The starting design was a nanobody against an ABM domain-containing protein from Chloroflexota.

Target: MIAVIVKFQVKDEVKKQLANVDVARKHIQKVVEGCRNIPGLREKFFIMDPETYAQGAMLIWESREQFEEYMKSEEYQETVLDICEGDPSVEVYVHTANLIDGVLI

Starting nanobody: QVQLVESGGGLVQAGGSLRLSCAASGSIRNVIEMGWYRQAPGKQRELVATIYALGRIKYADSVKGRFTISRDNAKNTVYLQMNSLKPEDTAVYYCRHLIFQRDRLRPYWGQGTQVTVSS

Here is the predicted structure of the unmutated complex.
Amino acid sequence: MIAVIVKFQVKDEVKKQLANVDVARKHIQKVVEGCRNIPGLREKFFIMDPETYAQGAMLIWESREQFEEYMKSEEYQETVLDICEGDPSVEVYVHTANLIDGVLI
Amino acid sequence: QVQLVESGGGLVQAGGSLRLSCAASGSIRNVIEMGWYRQAPGKQRELVATIYALGRIKYADSVKGRFTISRDNAKNTVYLQMNSLKPEDTAVYYCRHLIFQRDRLRPYWGQGTQVTVSS
């Protein structure tokens, strides 16, 4: 399994939209729904900087190949590439272990 | 280890046409997006056109309807057909690919090709 860290700044027009709490809530719900059926995605931790609206996630994937196919998908294009200012940052690591509530998994 | 080489730039009269080509070589397996940028003297580099991995295309508003991006996957080549050229299109045009390589998302740039549109 692999761990992936994705971070990106969003375009100014997107920042303006996300400053509205109802718009931001709807956006997050849409992104979460898009992730439910992605092949090989095991876990995704959504993160956001509340001062800059920079977006990010920490992901656990079954395989490197499934993550590579995801980056070519319409989902990645719509939720990352279309809204990012500049290029996103993507880093891949070997996922070694989880500790959840003091239990090693 | 990815090389991008542009060609097809030059001097052209206003209203004319040029076709730019960008040939890619090296490890090009995971191309996420590919496209064209330009930089006029004293200005910031700006997006002209991109193709995403599944084929969706995006144009800058200033070139929409006049420029057409296309690709030939067999030749690993991206084209920019530039029609109805204007003096404000004068710039160095750069080919750019965004590629996932060695566990990182990496931009690659060509050296650029000059396009000069005379009035």
């Amino acid at each position: 399994m692999i761990a992936v860290i994705v971070k990106f700044q969003v375009k100014d027009e997107v920042k303006k939209q996300l400053a509205n709490v109802d718009v931001a809530r709807k956006h997050i719900q849409k992104v979460v729904e898009g992730c439910r059926n992605i092949p090989g995605l095991r876990e995704k931790f959504f993160i956001m900087d509340p001062e800059t609206y920079a977006q990010g996630a920490m992901l656990i994937w079954e395989s490197r190949e499934q993550f590579e196919e995801y980056m070519k998908s319409e989902e990645y294009q719509e939720t990352v590439l279309d809204i990012c200012e500049g290029d996103p940052s993507v880093e891949v690591y070997v996922h070694t272990a989880n500790l959840i509530d003091g239990v090693l998994i | 280890q990815v090389q991008l080489v542009e060609s097809g730039g030059g001097l052209v009269q206003a209203g004319g046409s040029l076709r730019l080509s960008c040939a890619a070589s090296g490890s090009i397996r995971n191309v996420i997006e590919m496209g064209w940028y330009r930089q006029a003297p004293g200005k910031q580099r700006e997006l002209v056109a991109t193709i995403y991995a599944l084929g969706r295309i995006k144009y800058a508003d200033s070139v929409k309807g006049r420029f057409t991006i296309s690709r030939d996957n067999a030749k690993n080549t991206v084209y920019l057909q530039m029609n109805s050229l204007k003096p404000e299109d004068t710039a160095v045009y750069y080919c750019r690919h965004l590629i996932f390589q060695r566990d990182r998302l990496r931009p690659y740039w060509g050296q650029g090709t000059q396009v000069t549109v005379s009035s």

Its CDR1 and CDR2 loops lay against a mostly helical stretch of the target, from Glu68 to Asp82, while CDR3 reached across to the strand carrying Val90 and Val92. Numbering is sequential along each chain and follows no antibody scheme. All structures and outcomes here were computed, and none was checked by experiment.

Every replacement was made in the binder, starting from the best design so far, called the parent.

## Trial 1: Y52D+F100G+R104D

Tyr52 rested on the target's Gln77 and Leu81, Phe100 on Phe67, Glu68, Met71, Val90 and Val92, and Arg104 on Glu91. The predicted effect on binding was a large reduction, and no reliable pose emerged. Losing two aromatic rings and placing an acid near Glu91 could each have contributed.

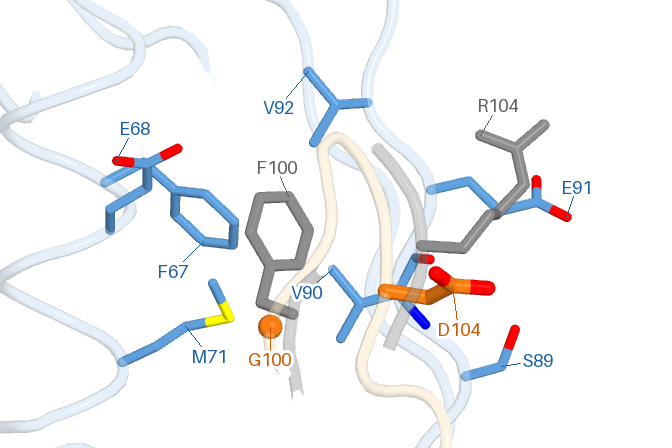
F100G and R104D laid onto the parent's pose near Phe67, Met71, Glu91 and Val92, with old side chains gray, new ones orange and target residues blue. These views use one predicted model apiece and draw its polar contacts as dashes; the discussion ignores those that don't recur across predictions.

## Trial 2: L105S

Leu105 sat against the target's Pro88 and Val90. Under L105S, the modelled interface became much weaker, with no dependable placement of the binder. Serine was probably too small and polar to cover these nonpolar residues.

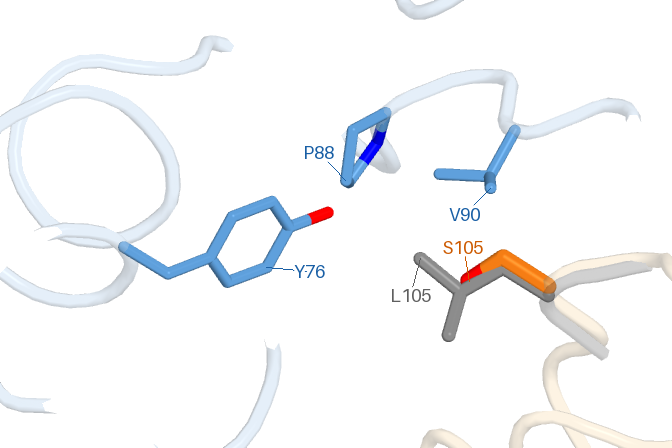
L105S with target Tyr76, Pro88 and Val90.

## Trial 3: F100R

Phe100 spanned the target's helix and strand, touching Phe67, Met71 and both valines. F100R sharply decreased predicted affinity and left the pose uncertain. Although Glu68 was nearby, the site was mainly hydrophobic, and burying a charge there was likely costly.

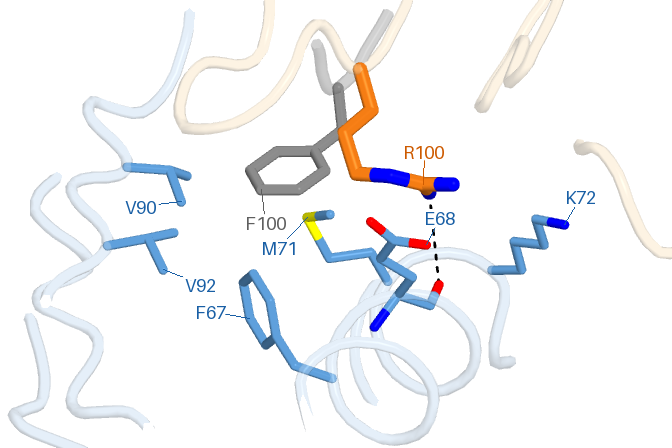
F100R with target Phe67, Glu68, Met71, Val90 and Val92.

## Trial 4: R56Y

Arg56 lay along the target's Gln77 and formed a salt bridge with Asp82. After R56Y, the binder was predicted to hold on more loosely than the parent. Tyr56 touched the target's Lys16 and Ala19 instead, which apparently did not make up for the lost contacts.

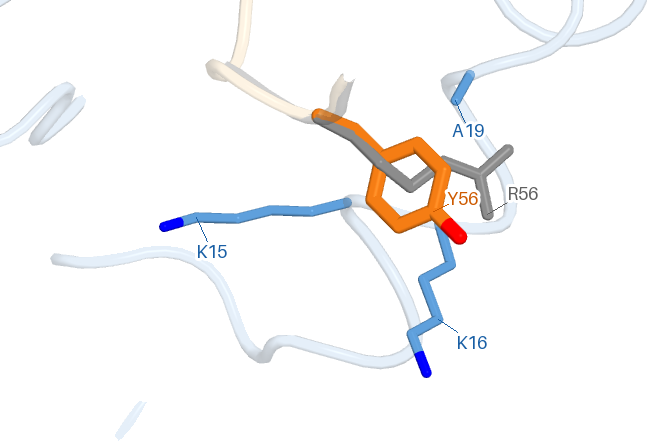
R56Y near target Lys15, Lys16 and Ala19, with the parent laid onto the new pose.

## Trial 5: K58Y

Lys58 sat close to another positive charge, the target's Lys11. The computed effect of K58Y was roughly neutral, so the parent stayed. Tyr58 made no lasting target contact, and removing the like charge was evidently not enough here.

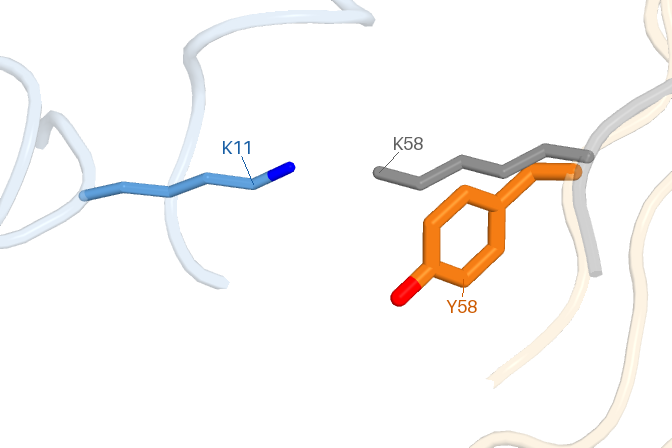
K58Y with target Lys11.

## Trial 6: F100G

This replacement stripped away the ring that met the target's Phe67, Met71, Val90 and Val92. The predicted interface became far weaker, without a credible pose. Glycine presumably left the patch uncovered and loosened the loop. This replacement alone could therefore account for trial 1, though its companions may also have hurt.

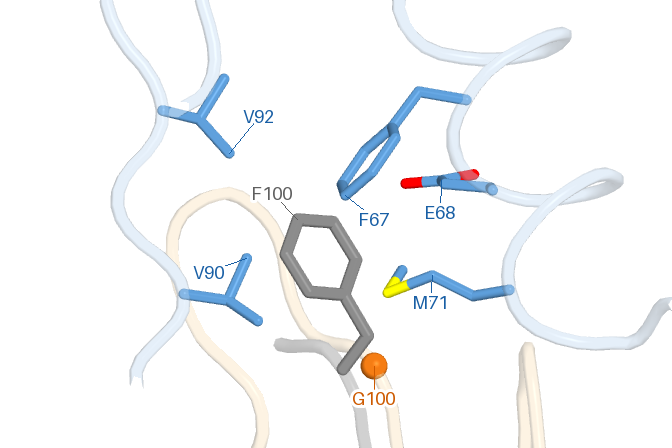
F100G with target Phe67, Met71, Val90 and Val92.

## Trial 7: F100K

Lysine took the place of Phe100 on the same nonpolar target patch beside Glu68. Predicted affinity fell steeply, and again no pose could be trusted. With the arginine and glycine results, this suggested a need for uncharged bulk that a long, flexible cation could not meet.

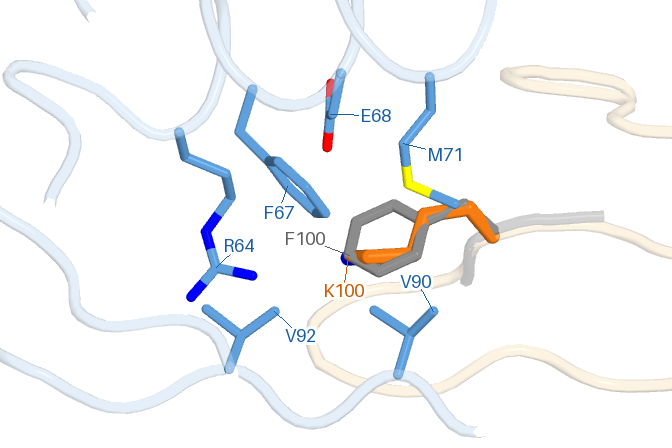
F100K with target Arg64, Phe67, Glu68, Met71 and Val92.

## Trial 8: L54A+R102N+D103G

Leu54 touched the target's Ser73, and Arg102 had no steady partner. Asp103 formed a salt bridge with Arg64, leaned on Val92 and shared a backbone hydrogen bond with it. The variant was predicted to hold on more tightly and became the parent.

Ala54 now met the target's Glu74 and Gln77, Asn102 grazed Arg64, and Gly103 kept the backbone bond but lost the salt bridge. Elsewhere, the binder's Ile32 reached Leu81, while its Arg56 gained a backbone hydrogen bond to Gln77 and packing against Asp82. Smaller side chains may have let the loops settle closer, but no single replacement could be credited.

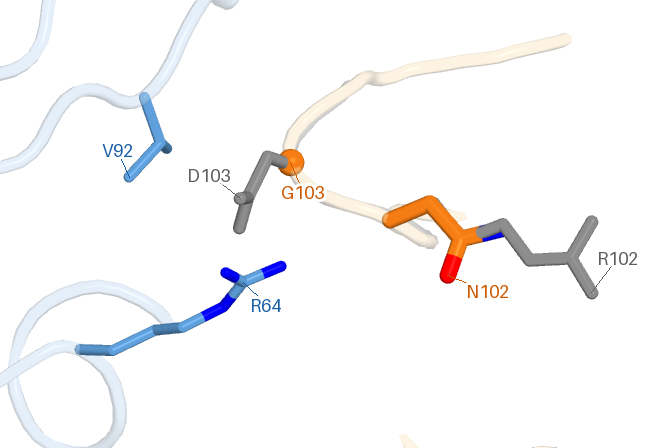
D103G and R102N with target Arg64 and Val92.

## Trial 9: K58N

Lys58 still lay near the target's Lys11. The predicted effect of K58N was an improvement, and it was carried forward. Asn58 found no steady partner. Relief of repulsion may have helped, but tyrosine had also removed the charge, in an earlier parent, without benefit. The contacts did not explain the difference.

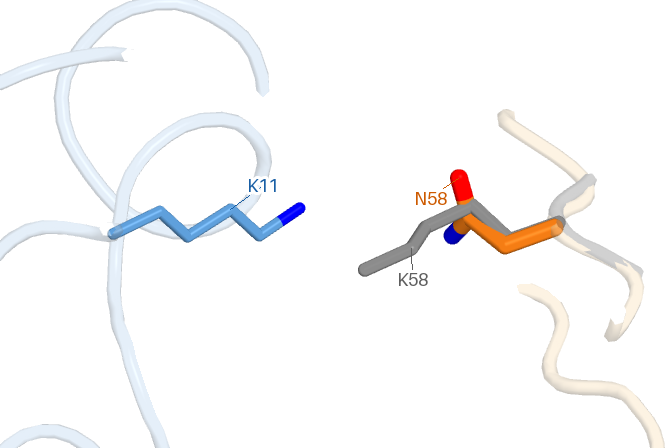
K58N with target Lys11.

## Trial 10: N30Y

Asn30 lay against the target's Glu68 and hydrogen-bonded to it. Under N30Y, the modelled interface became much weaker. Tyr30 kept both interactions, so the contacts offered no explanation, though the larger ring may have fitted poorly.

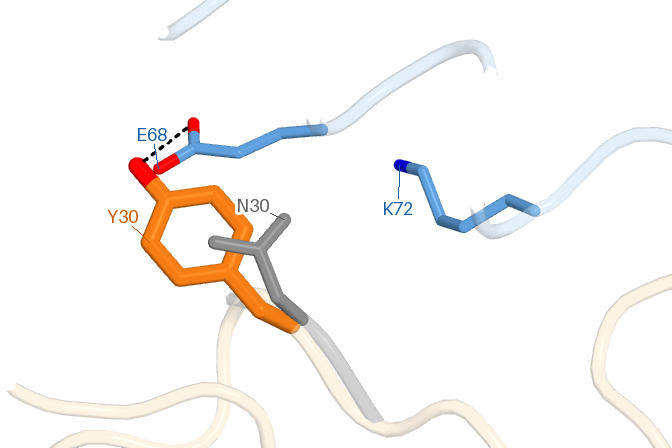
N30Y with target Glu68 and Lys72.

## Trial 11: E33T

Glu33 sat near the target's Asp87, acid beside acid. E33T increased predicted affinity and joined the parent. Thr33 only brushed the target's Leu81, so the gain probably came from removing repulsion more than from new packing.

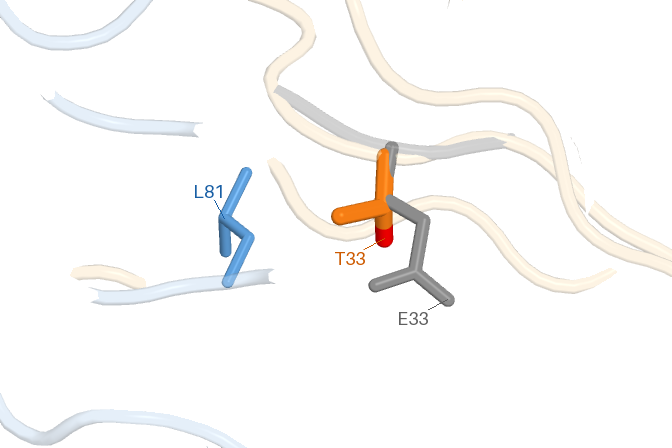
E33T with target Leu81.

## Trial 12: R29L+L98G+G103K

Arg29 skimmed the target's Lys72, Leu98 rested on Asp87, and Gly103 made the backbone bond to Val92. The variant was predicted to hold on far more loosely, and its pose was unresolved. Lost Leu98 packing or a lysine near the target's Arg64 were plausible causes, but neither was tested alone.

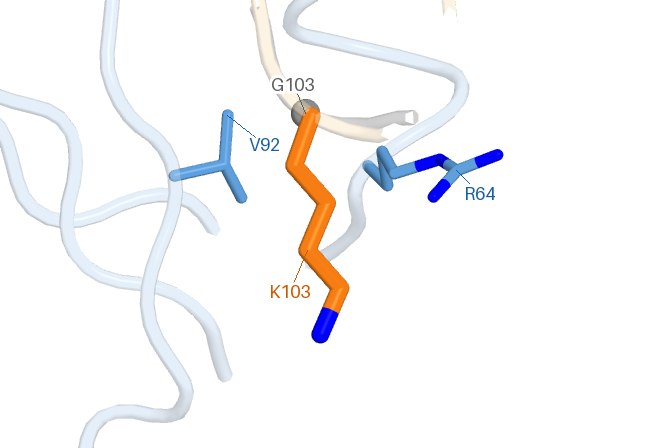
G103K with target Arg64 and Val92.

## Trial 13: G55S+R56S+R104N

Gly55 and Arg56 both made backbone hydrogen bonds to the target's Gln77, Arg56 also paired with Asp82, and Arg104 lay on Glu91. The computed effect on binding was a large reduction.

Ser56 hydrogen-bonded to Gln77, but the salt bridge was gone, and Ser55 and Asn104 had no steady partners. The binder's Tyr52 also lost its bond to the Leu81 backbone, and Ala54 left Ser73 and Gln77. This suggested a broader loosening of CDR2, though the blame could not be divided.

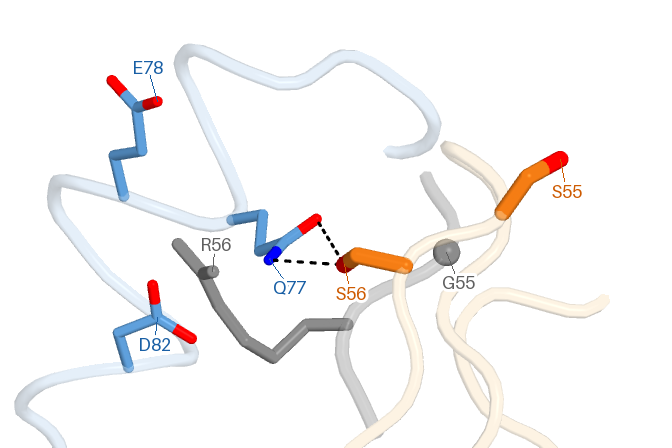
R56S and G55S with target Gln77, Glu78 and Asp82.

## Trial 14: R29Y+V31K+R96G

Arg29 and Val31 made only glancing contact with the target's Lys72, while Arg96 formed a salt bridge with Asp87. The predicted interface became far weaker, with no convincing pose. Breaking that bridge or adding a positive charge near Lys72 might have been responsible.

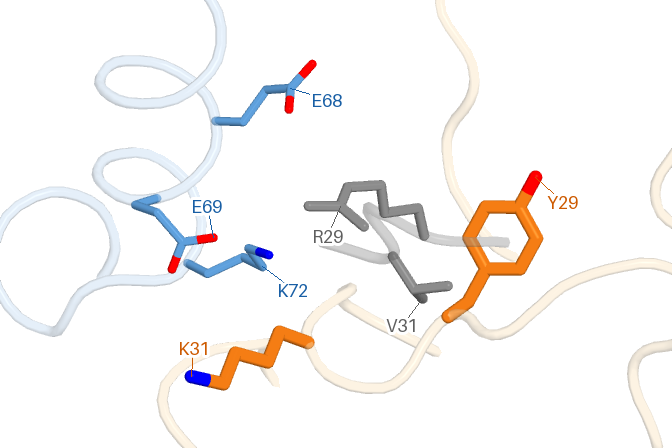
V31K and R29Y laid onto the parent's pose near target Glu68, Glu69 and Lys72.

## Trial 15: R29N

Arg29 just reached the target's Lys72. R29N left predicted affinity about the same and was not kept. Asn29 made the same faint contact. The arginine thus seemed dispensable, hinting that the other replacements mattered more in trials 12 and 14.

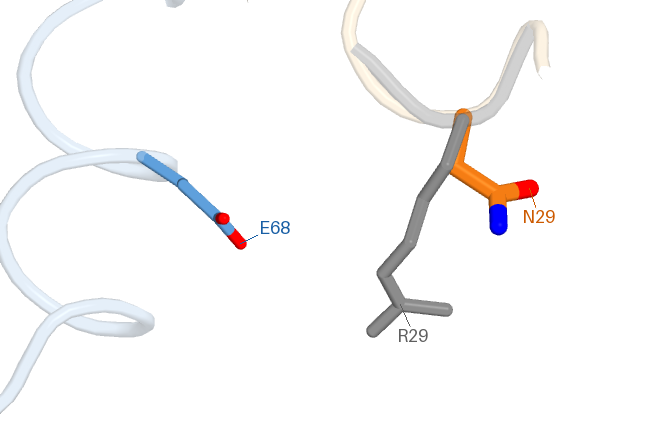
R29N with target Glu68.

## Trial 16: Y52R+R56S+G103N

Tyr52 lay on the target's Gln77 and Leu81 and hydrogen-bonded to the Leu81 backbone. Arg56 held Gln77 and Asp82, and Gly103 paired with the Val92 backbone. The variant was predicted to hold on more loosely than the parent.

Arg52 kept the tyrosine's contacts and took over the Asp82 salt bridge, while Ser56 stayed on Gln77. Asn103 kept the backbone bond, packed against Val92 and hydrogen-bonded to Arg64, and the binder's Leu105 gained a backbone bond to Val90. However, its Asn30 lost a hydrogen bond to Lys72, Ala54 left Ser73, and Gly55 lost its bond to Gln77. Those losses may have outweighed the gains.

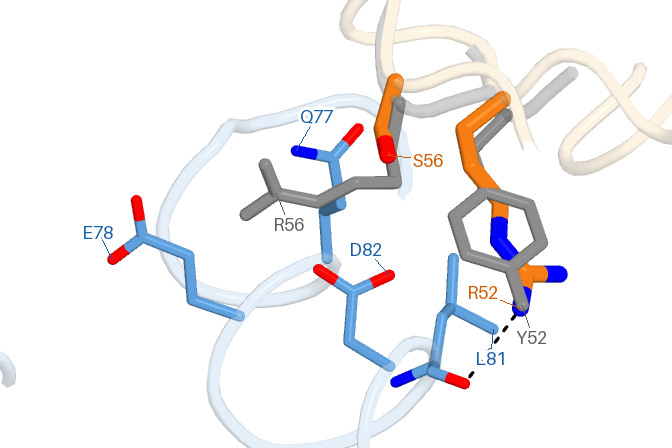
Y52R and R56S with target Gln77, Glu78, Leu81 and Asp82.

## The best design and what the target favored

The best design came from trial 11 and carried E33T+L54A+K58N+R102N+D103G. It was predicted to bind far better than the start, with a confidently modelled interface.

Best nanobody: QVQLVESGGGLVQAGGSLRLSCAASGSIRNVITMGWYRQAPGKQRELVATIYAAGRINYADSVKGRFTISRDNAKNTVYLQMNSLKPEDTAVYYCRHLIFQNGRLRPYWGQGTQVTVSS

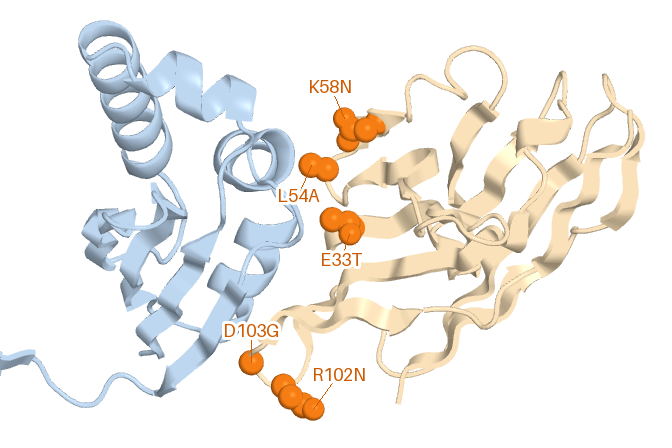
The final complex, with the target pale blue, the binder pale orange and side chains differing from the start as orange spheres.

The predictions most clearly favored hydrophobic bulk in CDR3: Phe100 on the target's Phe67, Met71, Val90 and Val92, and Leu105 on Pro88 and Val90. Glycine or a positive charge at 100, and serine at 105, were strongly disfavored.

Around that core, they favored keeping the binder's Arg56 on the target's Gln77 and Asp82, and a compact Asn30 beside Glu68 and Lys72. Tyrosine suited neither position. The best design also retained Tyr52 and Ile32 against Leu81, Arg96 and Leu98 against Asp87, and Arg104 against Glu91, though none was changed in isolation. Small residues at 54, 55 and 103 accompanied the better models, with the backbone at 103 bonding to the target's Val92.

At the edges, the predictions favored modest, neutral side chains: threonine at 33, avoiding an acid beside the target's Asp87, and asparagine at 58, near its Lys11.